Nanobody variants against Hemolysin 4

The target was the ricin B-type lectin domain of Hemolysin 4 from Aeromonas salmonicida.

Target sequence: RPVNLQLGGFDNRCLSAGAEHGLSAVTCDETSAAQSFIYDQYGRYVSALDTRRCLDGNNLGQLQSCRLSLGQRWEWKADSDALSNLSAHQLL

Starting nanobody, numbered sequentially along the chain: EVQLVESGGGLVQPGRSLTLSCAASGFTVSDYRIGWYRQAPGKQRELVAANGFGQGIYADSVKGRFTISRDNAKNSIYLQMNSLRPEDTALYYCAAYDFDDKKLYWGQGTQVTVSS

Here is the predicted structure of the unmutated complex.
Amino acid sequence: RPVNLQLGGFDNRCLSAGAEHGLSAVTCDETSAAQSFIYDQYGRYVSALDTRRCLDGNNLGQLQSCRLSLGQRWEWKADSDALSNLSAHQLL
Amino acid sequence: EVQLVESGGGLVQPGRSLTLSCAASGFTVSDYRIGWYRQAPGKQRELVAANGFGQGIYADSVKGRFTISRDNAKNSIYLQMNSLRPEDTALYYCAAYDFDDKKLYWGQGTQVTVSS
Repeated sequence: RPVNLQLGGFDNRCLSAGAEHGLSAVTCDETSAAQSFIYDQYGRYVSALDTRRCLDGNNLGQLQSCRLSLGQRWEWKADSDALSNLSAHQLL
Repeated sequence: EVQLVESGGGLVQPGRSLTLSCAASGFTVSDYRIGWYRQAPGKQRELVAANGFGQGIYADSVKGRFTISRDNAKNSIYLQMNSLRPEDTALYYCAAYDFDDKKLYWGQGTQVTVSS
């Protein structure tokens, strides 16, 4: 069940993977594979465009190879309506 | 009371650099989602850069040329703009999002004009 990852507080801006797995903020498009992520059983957001690449809270400039680290684990914080990274302890 | 004051805009030639500053008061910048938006005449406001997790996320059009940073001791956010192009001409706004009240706060903006 792929989802877009919208930046908290910013009008209709989603994370999108591009060249060399670089991440940018673009207008949300629910049909774009580049903006689609799958939340897996390990708490990671895996790119639908390249399933070997994961969102990493210690490097939001580029998707990283998926690994089991706290920097790639995310949890929903209902009181903030936002995702929290388990390594950085900051909200997306 | 939350306040954001931008500065550092001006007229510059293409290829040159500018640094924009945003002084925040009434909140701690590390507790908020801080970003820079711009709006050119006749166009929709667009996100340029957002500060998150100690790093920046950028619009495609500025990635590699612009860098967002913050100075927690001065409670300030910066936008370093390199290799400026005429299409970067816009009114630039600092914005802060409060995750608790889910409200977005804006500064008054600083004009950047890139022209020969």

All structures and outcomes here are model predictions, and none was measured experimentally.

Trial 1 put serine in place of Gln55 in the binder's CDR2. The variant and the starting design, the first baseline, were predicted to bind about equally, so glutamine stayed. It had hydrogen-bonded to the backbone of target Asn58 and Leu60 and rested against Asn59. The shorter serine bonded to the backbone of target Gly61 instead, which may have compensated.

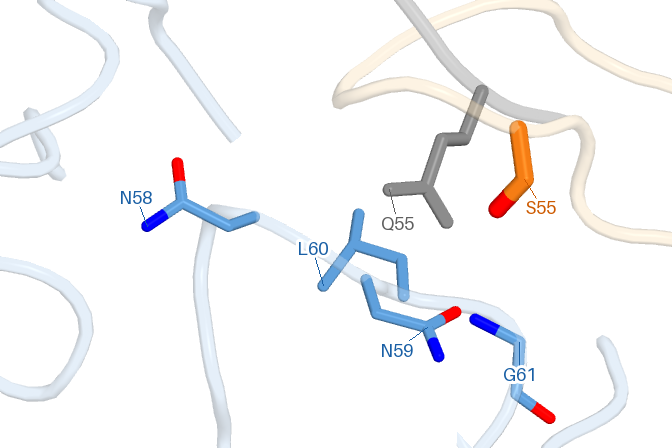
Serine (orange) in place of Gln55 (gray), with target Asn58, Asn59, Leu60 and Gly61 in blue. Throughout, dashed lines are the polar contacts of just the one model drawn; the text goes by what most predictions agree on, which may be fewer bonds.

Trial 2 combined arginine in place of Ala59 in CDR2 with aspartate in place of Phe99 in CDR3. The predicted outcome against the baseline was a loss. Ala59 had only grazed target Ala25, whereas Phe99 had covered target Gly8, Ala82, Leu91 and Leu92. A carboxylate probably suits that nonpolar patch poorly, but the variant could not be placed reliably and neither change was isolated.

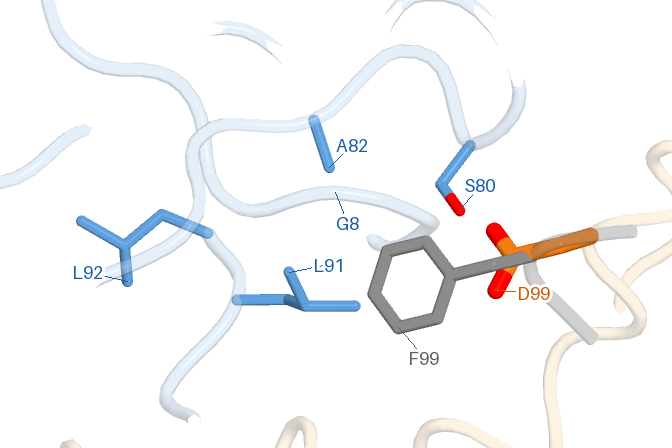
Aspartate in place of Phe99, near target Gly8, Ala82, Leu91 and Leu92.

Trial 3 tested glycine in place of Phe53 in CDR2. The computed verdict was neutral, and the baseline stood. The ring had lain against target Leu60, Trp74, Asn85, Ala88 and Gln90 through Leu92, while glycine merely brushed Gln90. The contacts do not explain why removing so much packing cost so little.

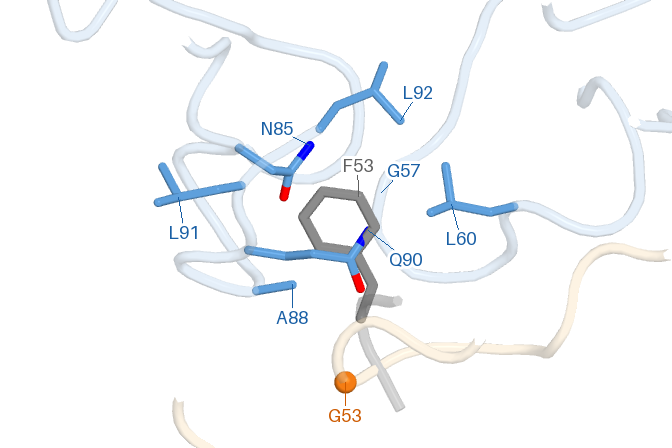
Glycine in place of Phe53, near target Leu60, Gln90 and Leu92.

Trial 4 put serine in place of Gly52 and tyrosine in place of Gln55, both in CDR2. The modelled interface was about equal to the baseline's, and neither change was kept. Serine, like glycine, made only glancing contact. Tyrosine lay along target Asn58 through Leu60 and retained the backbone bond to Asn58, perhaps offsetting the lost bond to Leu60 with extra packing.

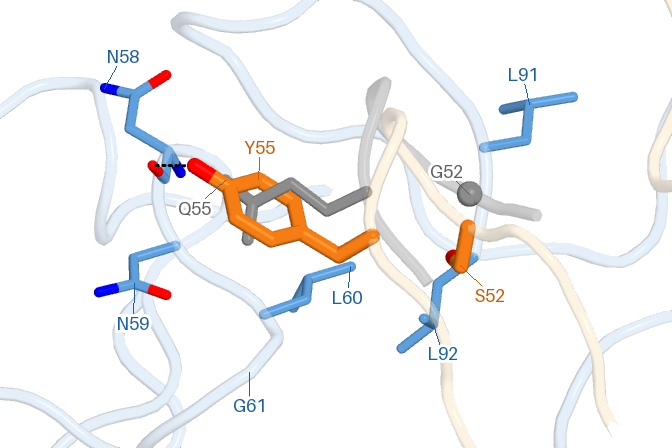
Serine in place of Gly52 and tyrosine in place of Gln55, near target Asn58, Leu60 and Leu91.

Trial 5 paired valine in place of Arg33 in CDR1 with asparagine in place of Tyr58 in CDR2. This variant was predicted to bind more weakly than the baseline. Arg33 had touched target Phe10 and bonded to the backbone of Leu91, while binder Tyr58 had shared a backbone-to-backbone hydrogen bond with target Ala25. Without a dependable structure for the variant, the cause remained open.

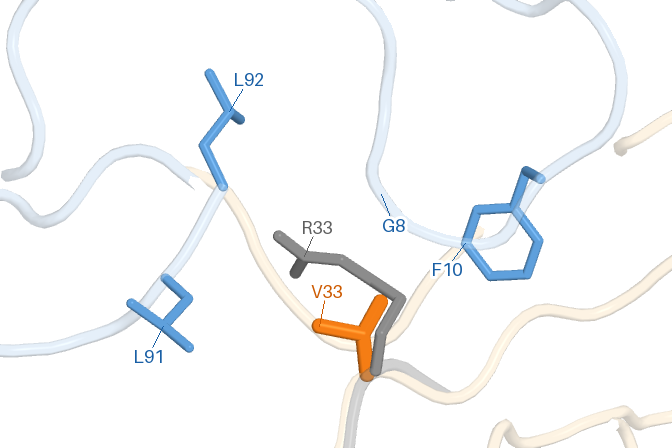
Valine in place of Arg33, overlaid on the baseline pose near target Phe10 and Leu91.

Trial 6 put methionine in place of Tyr97 and tyrosine in place of Lys102, both in CDR3. Relative to the baseline, the predicted result was a large loss. Tyr97 had rested on target Gly8 and Gly9, and Lys102 had skimmed target Asp79 through Asp81. Losing a flat ring over the glycines or a positive charge beside the aspartates could have hurt, though the variant's pose was uncertain.

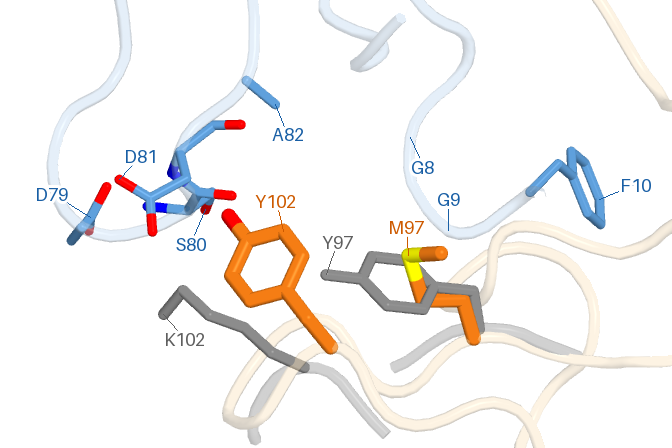
Methionine in place of Tyr97 and tyrosine in place of Lys102, overlaid on the baseline pose near target Gly8, Gly9 and Asp81.

Trial 7 tested methionine in place of Ile34 in CDR1 and arginine in place of Gly52 in CDR2. The computed verdict was a gain, and both entered the baseline. Either residue at position 34 scarcely reached target Phe10. Arginine, however, bonded to the backbone of target Gly8 and leaned on Leu92, where glycine had offered almost nothing. Nearby, binder Arg33 lost its bond to target Leu91, and binder Leu104 met target Phe10. Arginine's reach makes it the likelier contributor, although it was not tested alone.

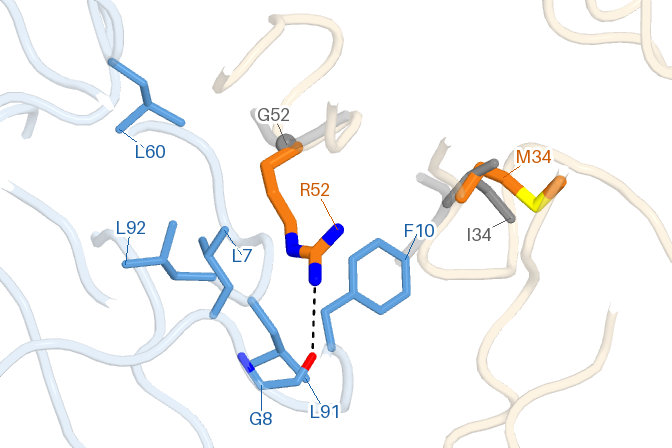
Arginine in place of Gly52 and methionine in place of Ile34, near target Gly8, Phe10 and Leu92.

Trial 8 put alanine in place of Gly35 in CDR1. The variant was predicted to bind far more weakly than the new baseline. Glycine had lightly touched target Phe10, while alanine held no consistent contact, and CDR3 picked up some packing elsewhere. These contacts do not account for the drop, though the added methyl may have crowded the binder's surface around that ring.

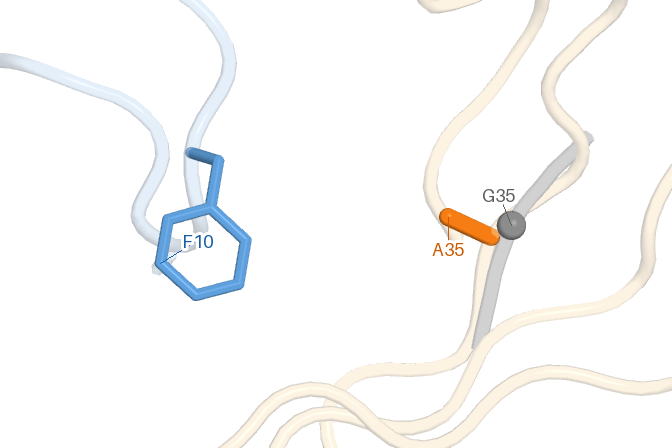
Alanine in place of Gly35, near target Phe10.

Trial 9 put asparagine in place of Leu104 in CDR3. Against the baseline, the predicted outcome was a wash, so leucine stayed. Asparagine gave up most of the contact with target Phe10, and binder Arg52 lost its bond to target Gly8. New contacts, including binder Arg45 against target Phe10, may have made up the difference.

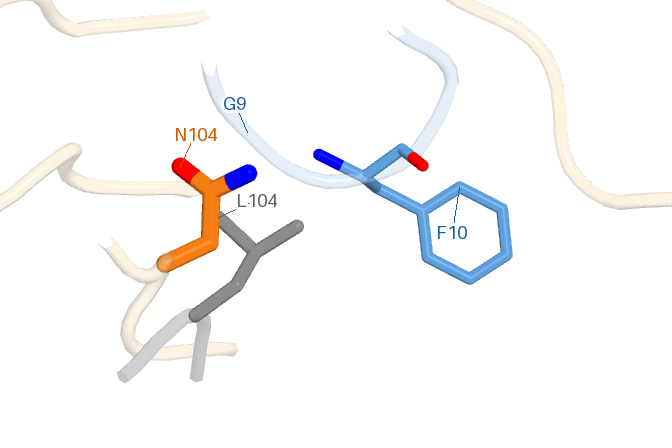
Asparagine in place of Leu104, near target Gly9 and Phe10.

Trial 10 tested tyrosine in place of Phe53 and phenylalanine in place of Tyr58. The computed verdict was a loss. Binder position 58 kept its backbone bond to target Ala25. Tyr53 formed hydrogen bonds with target Gln90 but left Leu60, Trp74, Leu91 and Leu92, suggesting that its hydroxyl fitted poorly in this largely hydrophobic pocket.

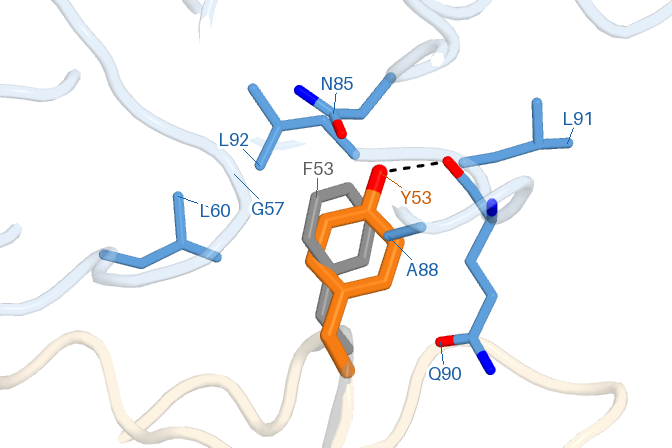
Tyrosine in place of Phe53, near target Leu60, Ala88 and Gln90.

Trial 11 put leucine in place of Phe53. The modelled interface was better than the baseline's, and the change was carried forward. Leucine retained contact with target Gly57, Leu60, Trp74 and Gln90 while giving up Asn85, Ala88, Leu91 and Leu92. Since glycine had also been tolerated, the rigid ring may have carried a steric cost that cancelled the value of its packing.

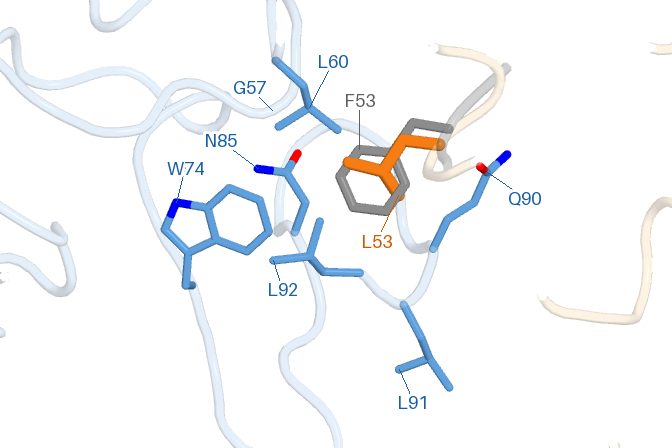
Leucine in place of Phe53, near target Gly57, Leu60, Trp74 and Gln90.

Trial 12 combined glycine in place of Arg33 with methionine in place of Leu53. The variant was predicted to bind more tightly than the baseline and replaced it. Flexible methionine kept leucine's contacts and recovered target Asn85, Ala88, Leu91 and Leu92. Glycine shed arginine's contacts with target Gly8 and Leu92, while binder Ala95 settled against target Phe10 and binder Tyr97 against target Gly8. A better-filled pocket, reduced crowding or both could explain the gain.

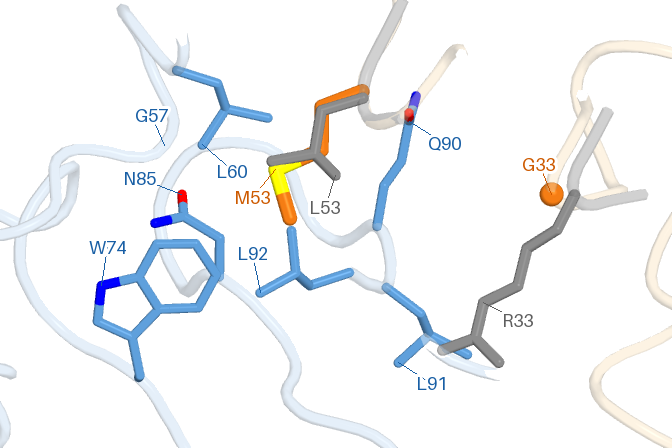
Methionine in place of Leu53 and glycine in place of Arg33, with target Leu60, Trp74 and Leu92.

Trial 13 put serine in place of both Gln55 and Phe99. Compared with the baseline, the predicted outcome was a large loss. Gln55 had been bonding to the backbone of target Gly57, Asn59 and Leu60, and serine held only Leu60. Ser99 surrendered the ring's packing on target Gly8, Ala82, Leu91 and Leu92. The neutral result of trial 1 points toward Phe99 as the costlier removal, although the baseline then was different.

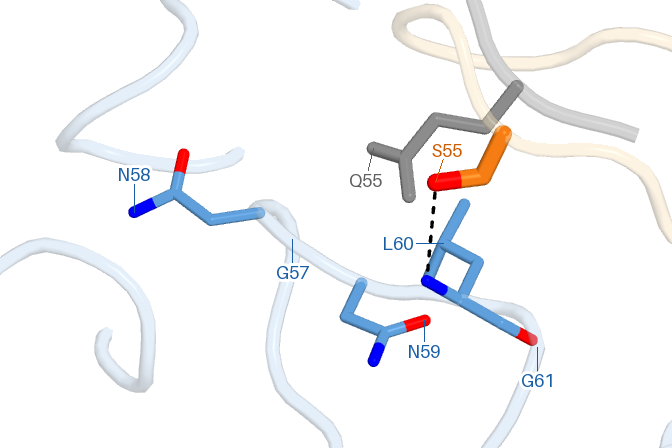
Serine in place of Gln55, near target Gly57 through Gly61.

Trial 14 tested leucine in place of Tyr97 and asparagine in place of Leu104. The computed verdict was a large loss. Leu97 still lay on target Gly8 and Gly9, and Asn104 exchanged packing on target Phe10 for a bond to the Gly9 backbone. Binder Ala50 and Ala95 also lost contact with Phe10. Asparagine alone had been tolerated on an earlier baseline, so the missing tyrosine ring or the combination may have been responsible.

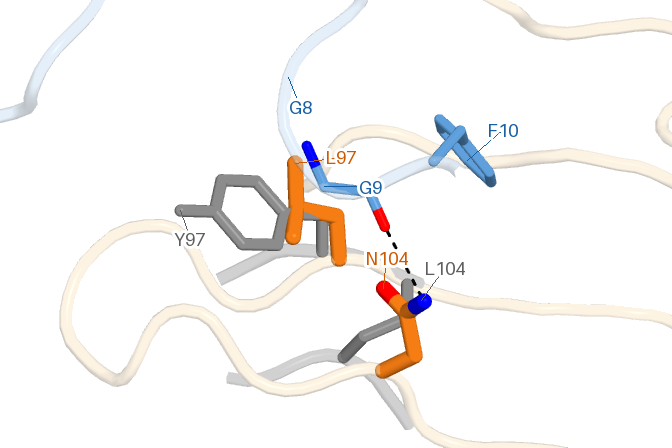
Leucine in place of Tyr97 and asparagine in place of Leu104, near target Gly8 through Phe10.

Trial 15 put serine in place of both Arg52 and Gln55. The modelled interface was far worse than the baseline's. Both long side chains had bonded to the target's backbone, and Arg52 had also pressed against target Phe10 and Leu92. Each serine had been tolerated before arginine arrived, so losing arginine's reach plausibly mattered, but no reliable pose emerged to confirm this.

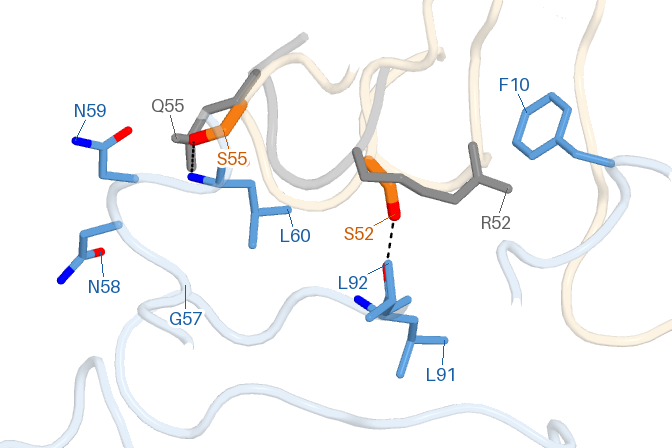
Serines in place of Arg52 and Gln55, near target Phe10, Asn59, Leu60 and Leu92.

Trial 16 paired isoleucine in place of Lys102 with glycine in place of Leu104. The variant was predicted to bind far more weakly than the baseline. By then Lys102 formed a salt bridge with target Asp81 and a bond to the Asp79 backbone, while Leu104 rested on target Phe10. Isoleucine lacks the charge and glycine the bulk for those roles, though the variant's placement was too uncertain to apportion the loss.

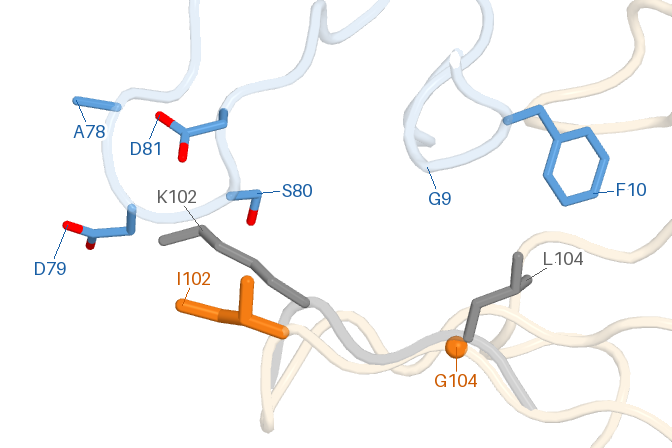
Isoleucine in place of Lys102 and glycine in place of Leu104, overlaid on the baseline pose near target Phe10, Asp79 and Asp81.

The best design came from trial 12 and differed from the start at Gly33, Met34, Arg52 and Met53. It was predicted to bind far better than the start, with a confidently modelled interface.

Final sequence: EVQLVESGGGLVQPGRSLTLSCAASGFTVSDYGMGWYRQAPGKQRELVAANRMGQGIYADSVKGRFTISRDNAKNSIYLQMNSLRPEDTALYYCAAYDFDDKKLYWGQGTQVTVSS

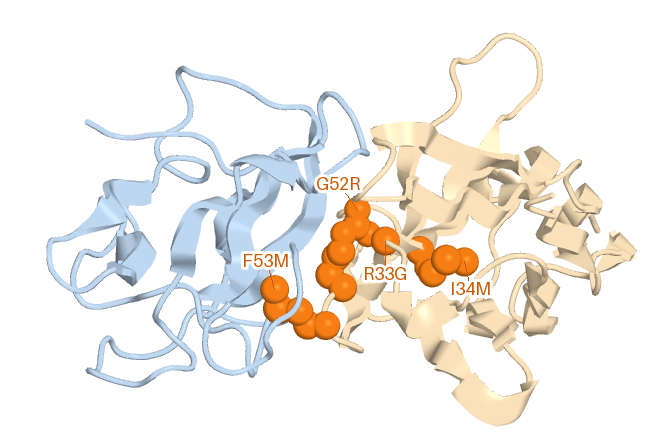
The final complex, with the target pale blue, the binder pale orange and side chains that differ from the start as orange spheres.

Overall, the predictions favored surrounding target Phe10 with binder Tyr37, Leu47, Ala50, Ala95 and Leu104, with glycine kept at position 35. The pocket by target Leu60 and Trp74 preferred an aliphatic side chain at binder position 53, either leucine or, together with Gly33, methionine. Long hydrogen-bond donors, binder Arg52 (introduced with Met34) and Gln55, suited the target's exposed backbone, while binder Ile57, Tyr58, Asp60 and Lys63 held the target strand from Leu23 to Ala25. In CDR3, paired changes pointed to keeping aromatic rings at 97 and 99 and a positive charge at 102. The predictions disfavored even a methyl at binder position 35 and, less certainly because other changes came with them, tyrosine at 53 and small polar or acidic residues at 99.